# Substitutions in a minibinder against a RelE/ParE family toxin

The target is a type II toxin-antitoxin system RelE/ParE family toxin from Porphyromonas.

Target sequence: MRIVFEDPRLEKLLANKAKAYRKYGHKAINTLYARLSDIESVASVSELAMLPGDFHQLKHNMSGLWACSLTGALRLIMRVEDDMTAIIEITDYHKRK

Starting binder: MKKLTEAKAKRIIEIATKQAIRSLERLAEIHEDNGEVTEEDIRDAAKDIVEGLVKTYEVIASE

Predicted complex (target, then binder):
């Protein structure tokens, strides 16, 4: 599936690997790159559910929001459409809004 | 225990094989980026391969 970034700040950060590693650490960033590579490799939403990393649809949102695990409490939030996945944010689910 | 159909078994094997190859190829990318591959990197790749197989089975078996 094609990947786009909703947040240009996140896109810019991830394009600079040295900076990304400094901000989140090697384990989180290596995992994030693995998740992005896996997302690009699948052809459909049903294949997302087969990926490692606890890929799942968020139950309270009908607009195609999904989450997957990075490391510890960090999650990658994305919007999934027919042929595209929009990366929304990295969030720590221990933080309440 | 119920048997998988031949078609489902083939799909599971094909999908899980492709996932495993990608997980191993990421080790080469880690080496290129970091100059090394650690024990933790190996263990994380192994974990992803096992999780991918199980998740693929669960989804296809539930169809």
């Amino acid at each position: 599936m094609r990947i786009v970034f909703e947040d240009p700040r996140l896109e810019k950060l991830l394009a600079n690997k040295a900076k990304a590693y400094r901000k989140y650490g090697h384990k989180a960033i290596n995992t994030l790159y693995a998740r992005l590579s896996d997302i690009e490799s699948v052809a459909s939403v049903s294949e997302l559910a087969m990926l490692p990393g606890d890929f799942h649809q968020l139950k309270h949102n009908m607009s195609g929001l999904w989450a997957c695990s990075l490391t510890g409490a960090l999650r990658l939030i994305m919007r999934v459409e027919d042929d595209m996945t929009a990366i929304i944010e990295i969030t720590d689910y221990h933080k309440r809004k | 225990m119920k048997k998988l159909t031949e078609a489902k078994a083939k799909r599971i094997i094909e999908i899980a094989t492709k996932q495993a190859i990608r997980s191993l190829e990421r080790l080469a990318e880690i080496h290129e980026d970091n100059g090394e591959v650690t024990e933790e990197d190996i263990r994380d790749a192994a974990k992803d391969i096992v999780e991918g197989l199980v998740k693929t089975y669960e989804v296809i078996a539930s169809e």

Every structure and binding outcome described here comes from computation, not experiment.

## Binder helix 1 and the charged contacts

The R26F/D44Y variant of the binder is predicted to lose much of its affinity relative to the template, meaning the best design so far, here the starting one. Binder R26 lies against target A34 and pairs with target D38, while binder D44, on helix 2, pairs with target K27. Aromatic rings can form neither salt bridge, but the mutant has no reliable pose, and the two effects cannot be separated.

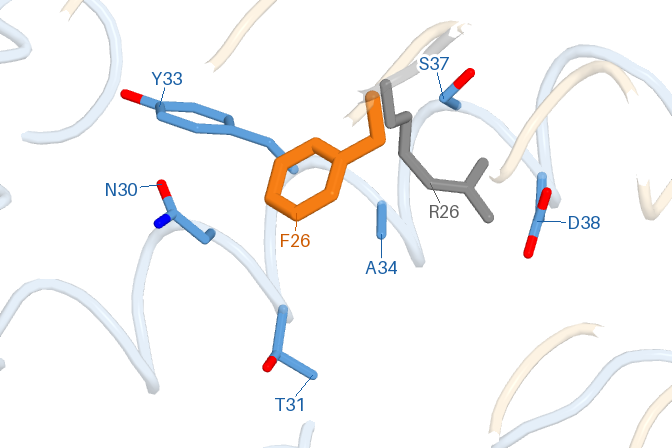
R26F overlaid on the template's pose near target A34 and D38, with the old side chain gray, the new one orange and target residues blue. Each close-up shows one of several predicted models, with close polar atoms joined by dashes; the text counts only contacts that most of the models share.

R26I/N34S, placed in the template, seems very unfavorable to predicted binding. Isoleucine cannot pair with target D38, and serine shortens a side chain that only grazes target Y21, H26 and N30. The model cannot place this mutant with confidence.

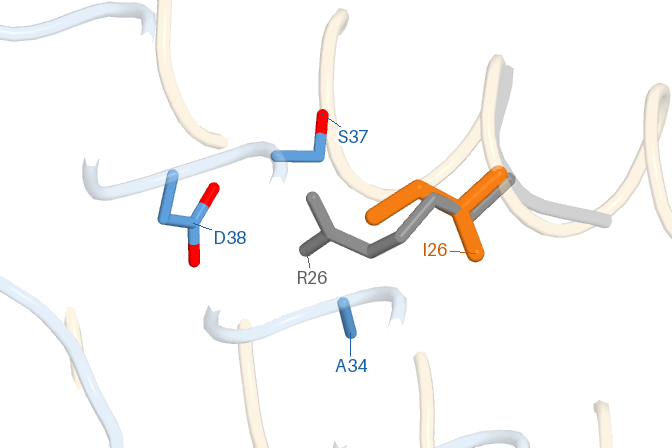
R26I overlaid on the template's pose, beside target A34, S37 and D38.

The modelled interaction between the target and the R26Y variant suffers badly. No dependable pose emerges, but this time a single substitution is responsible. I infer that this template needs arginine's charge or flexible reach near target D38.

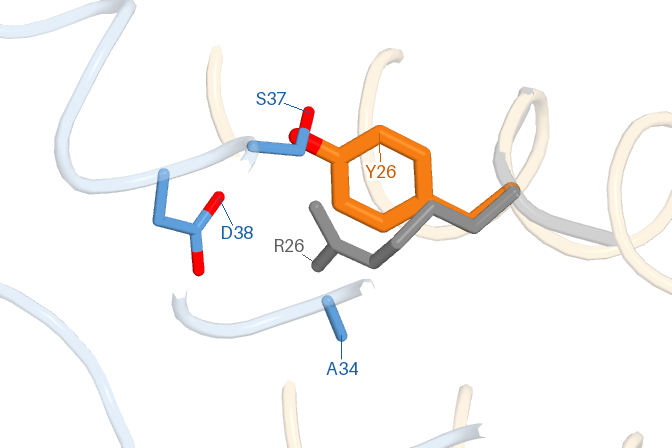
R26Y superposed on the template, near target A34, S37 and D38.

## Around target M50 and P52

For E40A/G52K, predicted affinity is severely compromised. Alanine removes the salt bridge from binder E40 to target K27. Binder G52 just brushes target M50 and P52, so a lysine may be crowded there, though there is no trustworthy pose to check.

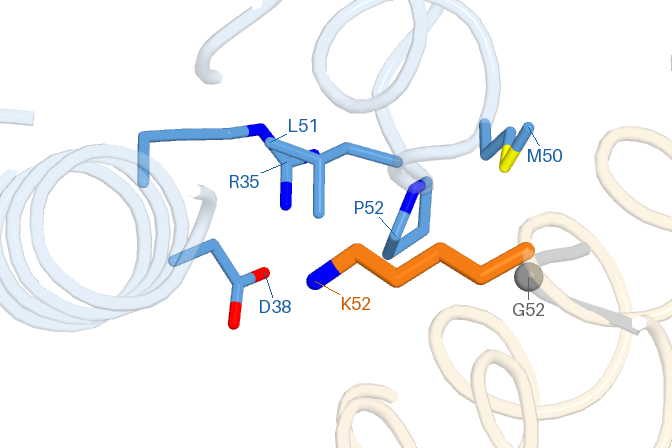
G52K overlaid on the template's pose, with target M50, L51 and P52.

Set against the template, G52D/V59F is predicted to bind far worse. Aspartate brings a charge near the nonpolar target M50 and P52, and phenylalanine enlarges a valine resting on target A49 and M50. Either could explain why the mutant finds no convincing placement.

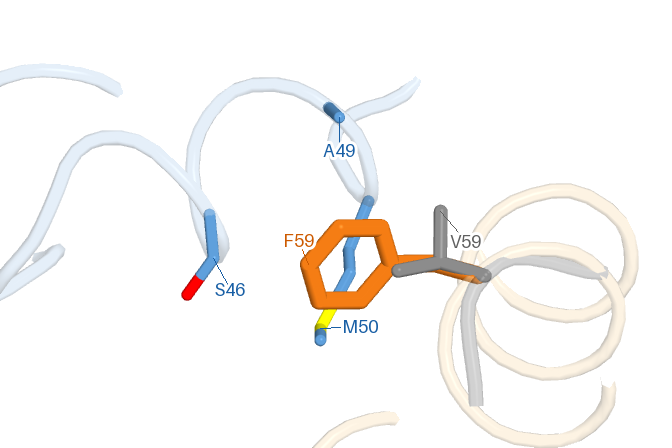
V59F superposed on the template, beside target S46, A49 and M50.

The V59L variant loses predicted affinity. Leucine still meets target M50 but leaves A49, and binder I15, Q19 and T56 lose their contacts with M50. Binder I12 now reaches that methionine, while binder R11 and I15 engage target E47. The larger side chain apparently shifts the interface, and the new contacts do not make up for the old.

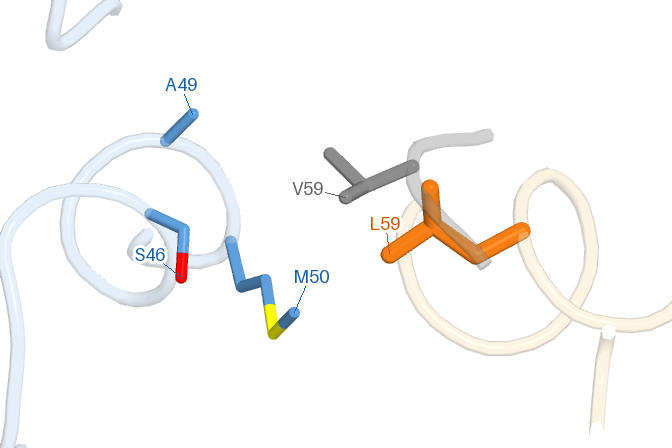
V59L with target S46, A49 and M50.

In the template, Q19D/E51P appears highly unfavorable to computed binding. Binder Q19 and E51 hydrogen-bond to the target backbone at M50 and G53, respectively. The mutant's pose is uncertain, but aspartate lacks glutamine's donor group and proline may distort helix 2.

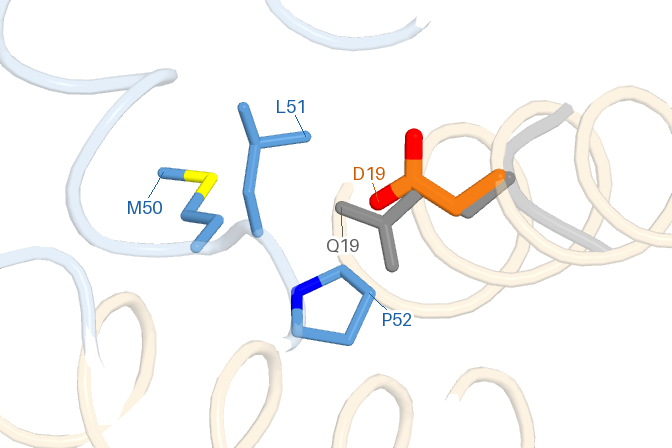
Q19D overlaid on the template's pose, near target M50, L51 and P52.

## Along the two binder helices

The predicted interaction with the R22K/T56H variant suffers greatly. Binder R22 forms a salt bridge to target D38 and a hydrogen bond to S41, and lysine keeps the charge without arginine's spread of donors. Histidine adds bulk where binder T56 meets target M50. With no reliable pose, both remain suspects.

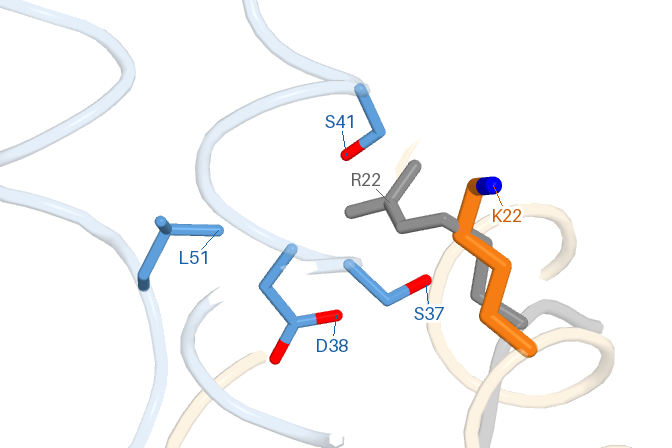
R22K with target S37, D38, S41 and L51.

Expected affinity for R26Y/D48Q is heavily compromised, and the binding mode is unresolved. R26Y is already damaging alone, so we learn little about neutralizing binder D48, which pairs with target R35 and lies against P52.

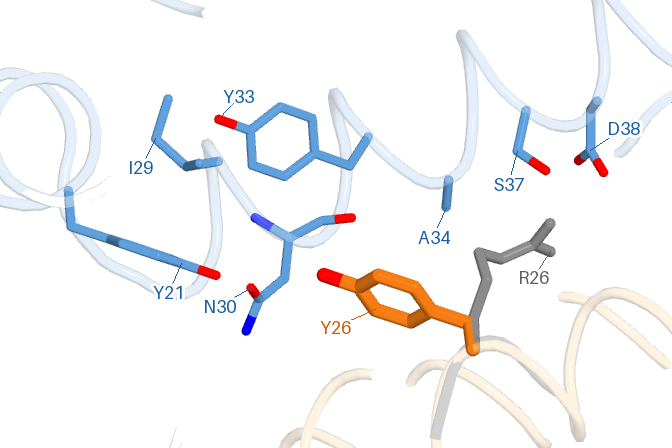
R26Y superposed on the template, near target Y33, A34 and D38.

Compared with the template, A28P is predicted to bind better, and it becomes the new template. Neither alanine nor proline here makes steady contact with the target. Elsewhere, binder N34 gains a hydrogen bond to target H26, while binder R26 loses its salt bridge to target D38, so that bridge is evidently dispensable here. Proline may bend helix 1, but the contacts do not really explain the gain.

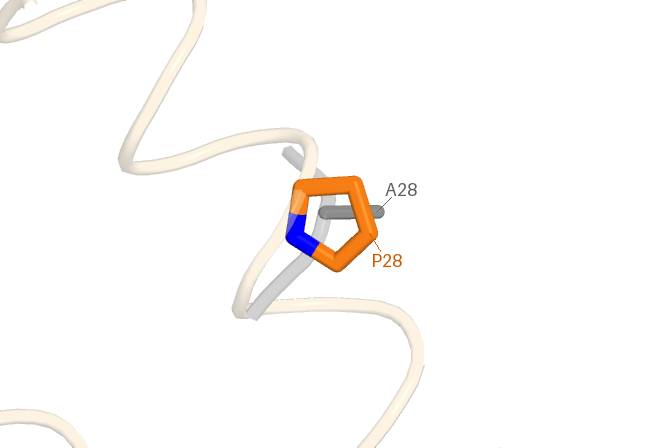
A28P, with no target residue near enough to draw.

The Q19H variant is expected to lose affinity. Histidine lies against target M50 and L51 but gives up glutamine's hydrogen bond to the M50 backbone. Binder R22 gains hydrogen bonds to target S37, which apparently do not compensate.

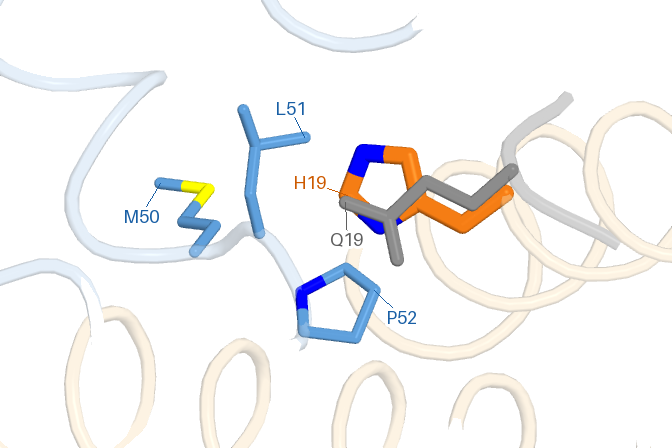
Q19H beside target M50, L51 and P52.

I15Y/N34Q seems favorable to modelled binding, and both substitutions join A28P in the template. Binder Y15 retains isoleucine's contact with target M50 and adds packing and a hydrogen bond to E47, a good match for a ring with a polar tip. Binder Q34 keeps hold of target H26 and hydrogen-bonds to N30 in place of Y21. Binder Q19 also moves from the target's M50 backbone to D38 and P52. Neither substitution can take sole credit.

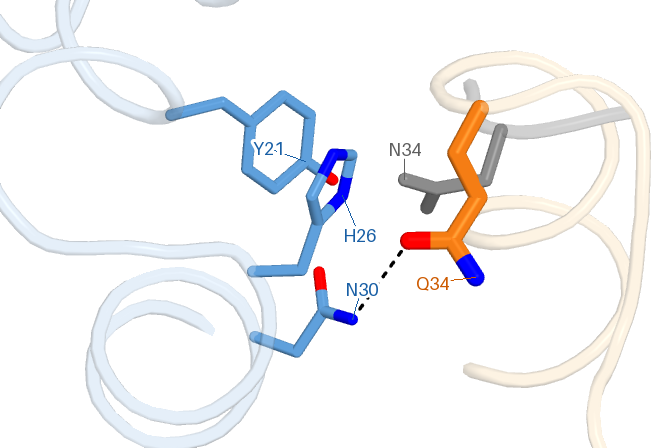
N34Q among target Y21, H26 and N30.

The computed interaction with the D48E/V59S variant suffers severely, leaving no credible pose. Glutamate keeps the charge facing target R35, but its length may spoil the geometry. Serine offers target A49 and M50 much less nonpolar surface than valine does.

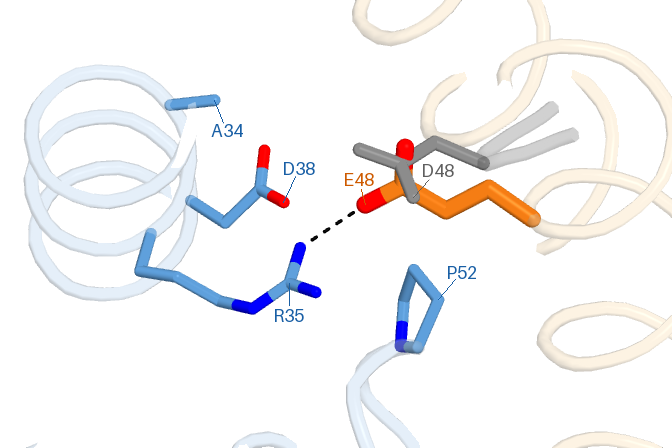
D48E with target A34, R35, D38 and P52.

For Q34S/T56I, predicted affinity is again badly compromised. Serine is probably too short for glutamine's hydrogen bonds to target H26 and N30, while isoleucine replaces threonine's hydroxyl with extra bulk beside target M50. The pose is too uncertain to confirm either idea.

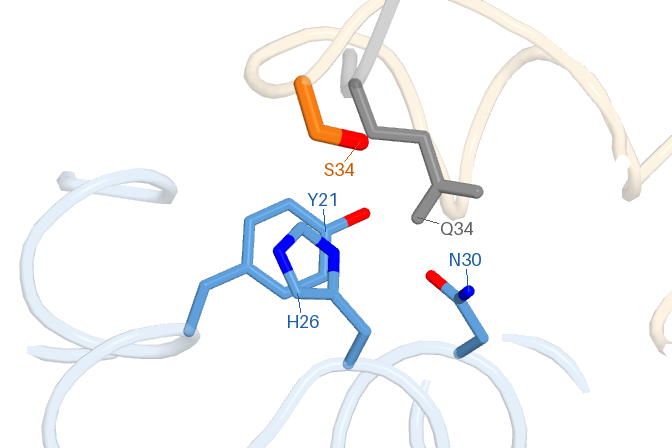
Q34S overlaid on the template's pose, near target Y21, H26 and N30.

Judged against the template, Y15H/T56V has far worse predicted binding. Histidine still touches target E47 but loses the hydrogen bond and the M50 contact, and valine scarcely reaches M50. Binder V59 and I60 come away from target A49 and M50, respectively, and binder Q19 loses its bond to target D38. The whole patch seems to loosen.

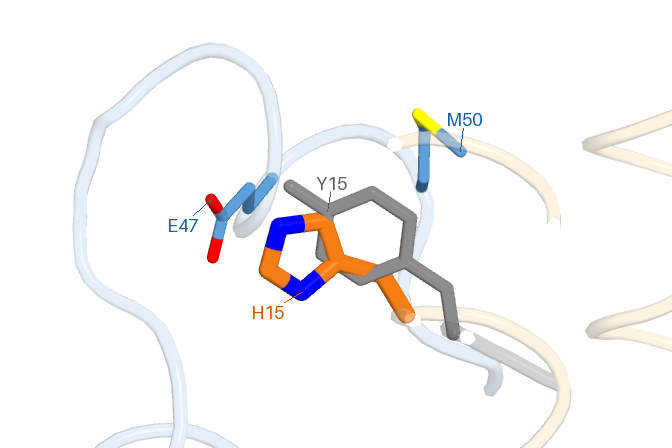
Y15H beside target E47 and M50.

## Target A34 to S41 and the periphery

The K3E/S23R variant gains predicted affinity, and both substitutions are carried into the template. Binder R23 reaches target A34, where serine made no lasting contact, and binder Q19 returns from target D38 and P52 to the M50 backbone. Binder position 3, in a loop, has no steady contact either way. Arginine's reach is the more visible explanation, but it is not tested alone.

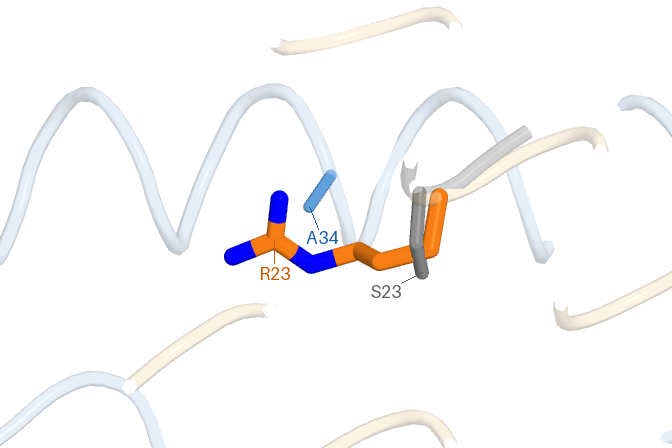
S23R next to target A34.

Placed in this template, D44T/E51Y looks strongly unfavorable to predicted binding. Threonine loses the salt bridge to target K27, while tyrosine rests on target P52 as glutamate did. Binder R23 gains a bridge to target D38 but comes close to the like-charged target R35. The lost pair and the new repulsion may both contribute.

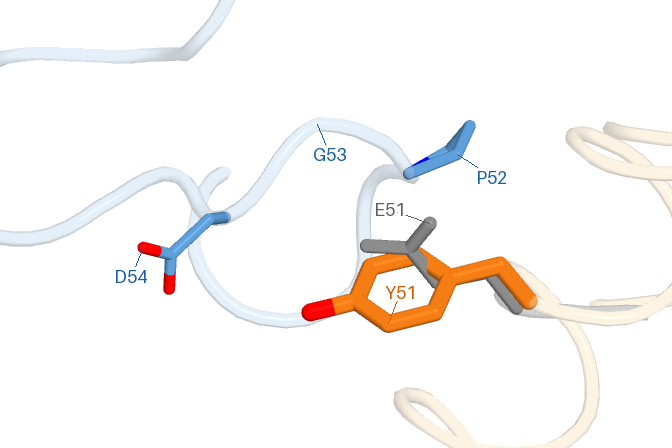
E51Y with target P52, G53 and D54.

The modelled interaction with the E25R/L53A variant is essentially unaffected, and the template stays as it is. Neither binder position has a persistent target contact before or after, which probably explains the tolerance.

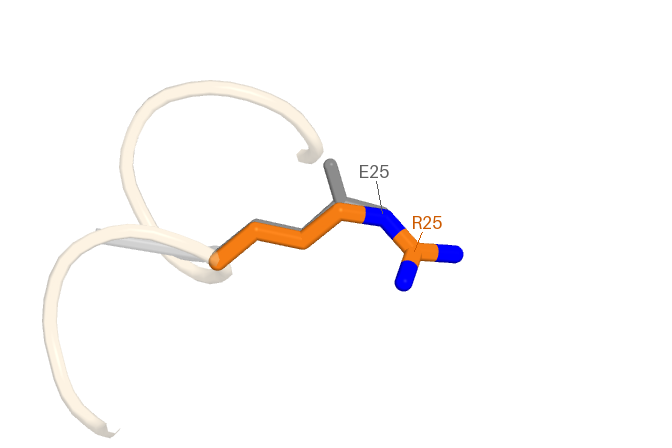
E25R, with no target residue close enough to show.

Expected affinity for R22Y/T56S is greatly compromised. Tyrosine touches target S41 but loses arginine's hydrogen bond there and its salt bridge to D38. Binder T56 hydrogen-bonds to the target M50 backbone in this template, whereas serine hardly meets that residue. Binder Q19 also leaves that backbone, and binder V59 leaves target A49. New bonds from binder K18 and Q19 to target S41, and from binder R23 to target D38, seem insufficient to compensate.

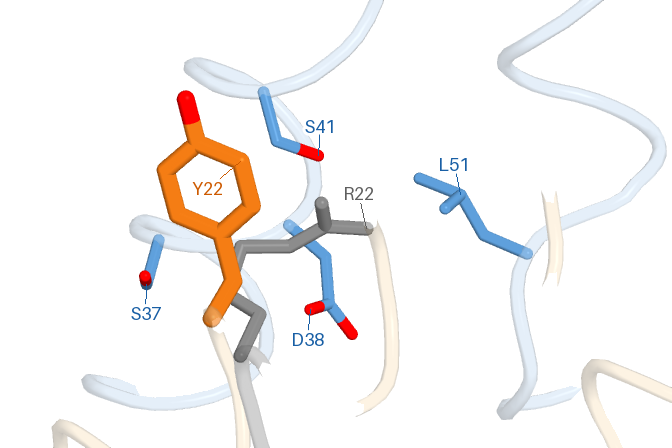
R22Y among target S37, D38, S41 and L51.

## The interface as a whole

The best design carries K3E/I15Y/S23R/A28P/N34Q. It has a confidently modelled interface and is predicted to bind far better than the starting binder.

Final binder: MKELTEAKAKRIIEYATKQAIRRLERLPEIHEDQGEVTEEDIRDAAKDIVEGLVKTYEVIASE

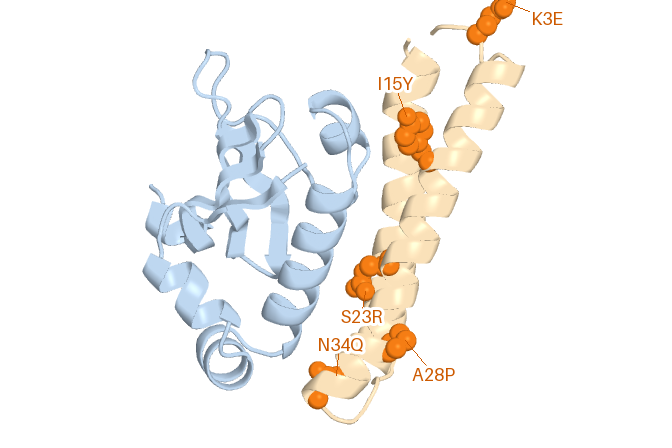
The final complex, with the target pale blue, the binder pale orange and side chains that differ from the start as orange spheres.

The predictions favor a snug enclosure of target M50 by binder Y15, K55, V59 and I60, with Q19 and T56 hydrogen-bonding to its backbone. Even leucine at 59 or histidine at 19 is disfavored. Every mutant that replaces T56 fares poorly too, although each carries a second substitution.

They also favor complementary charges: binder R22 against target D38, binder D33 against target K17, binder E40 and D44 against target K27, and binder D48 against target R35. On helix 1, the preferred designs have side chains with reach and polar ends, namely tyrosine at 15, arginine at 23 and 26, and glutamine at 34, together with a proline at 28 that makes no steady target contact.

On this computed evidence, avoid aromatic or branched nonpolar residues at binder position 26, the removal of charges facing target K27, and added bulk or charge in the close-fitting helix 2 patch against target M50.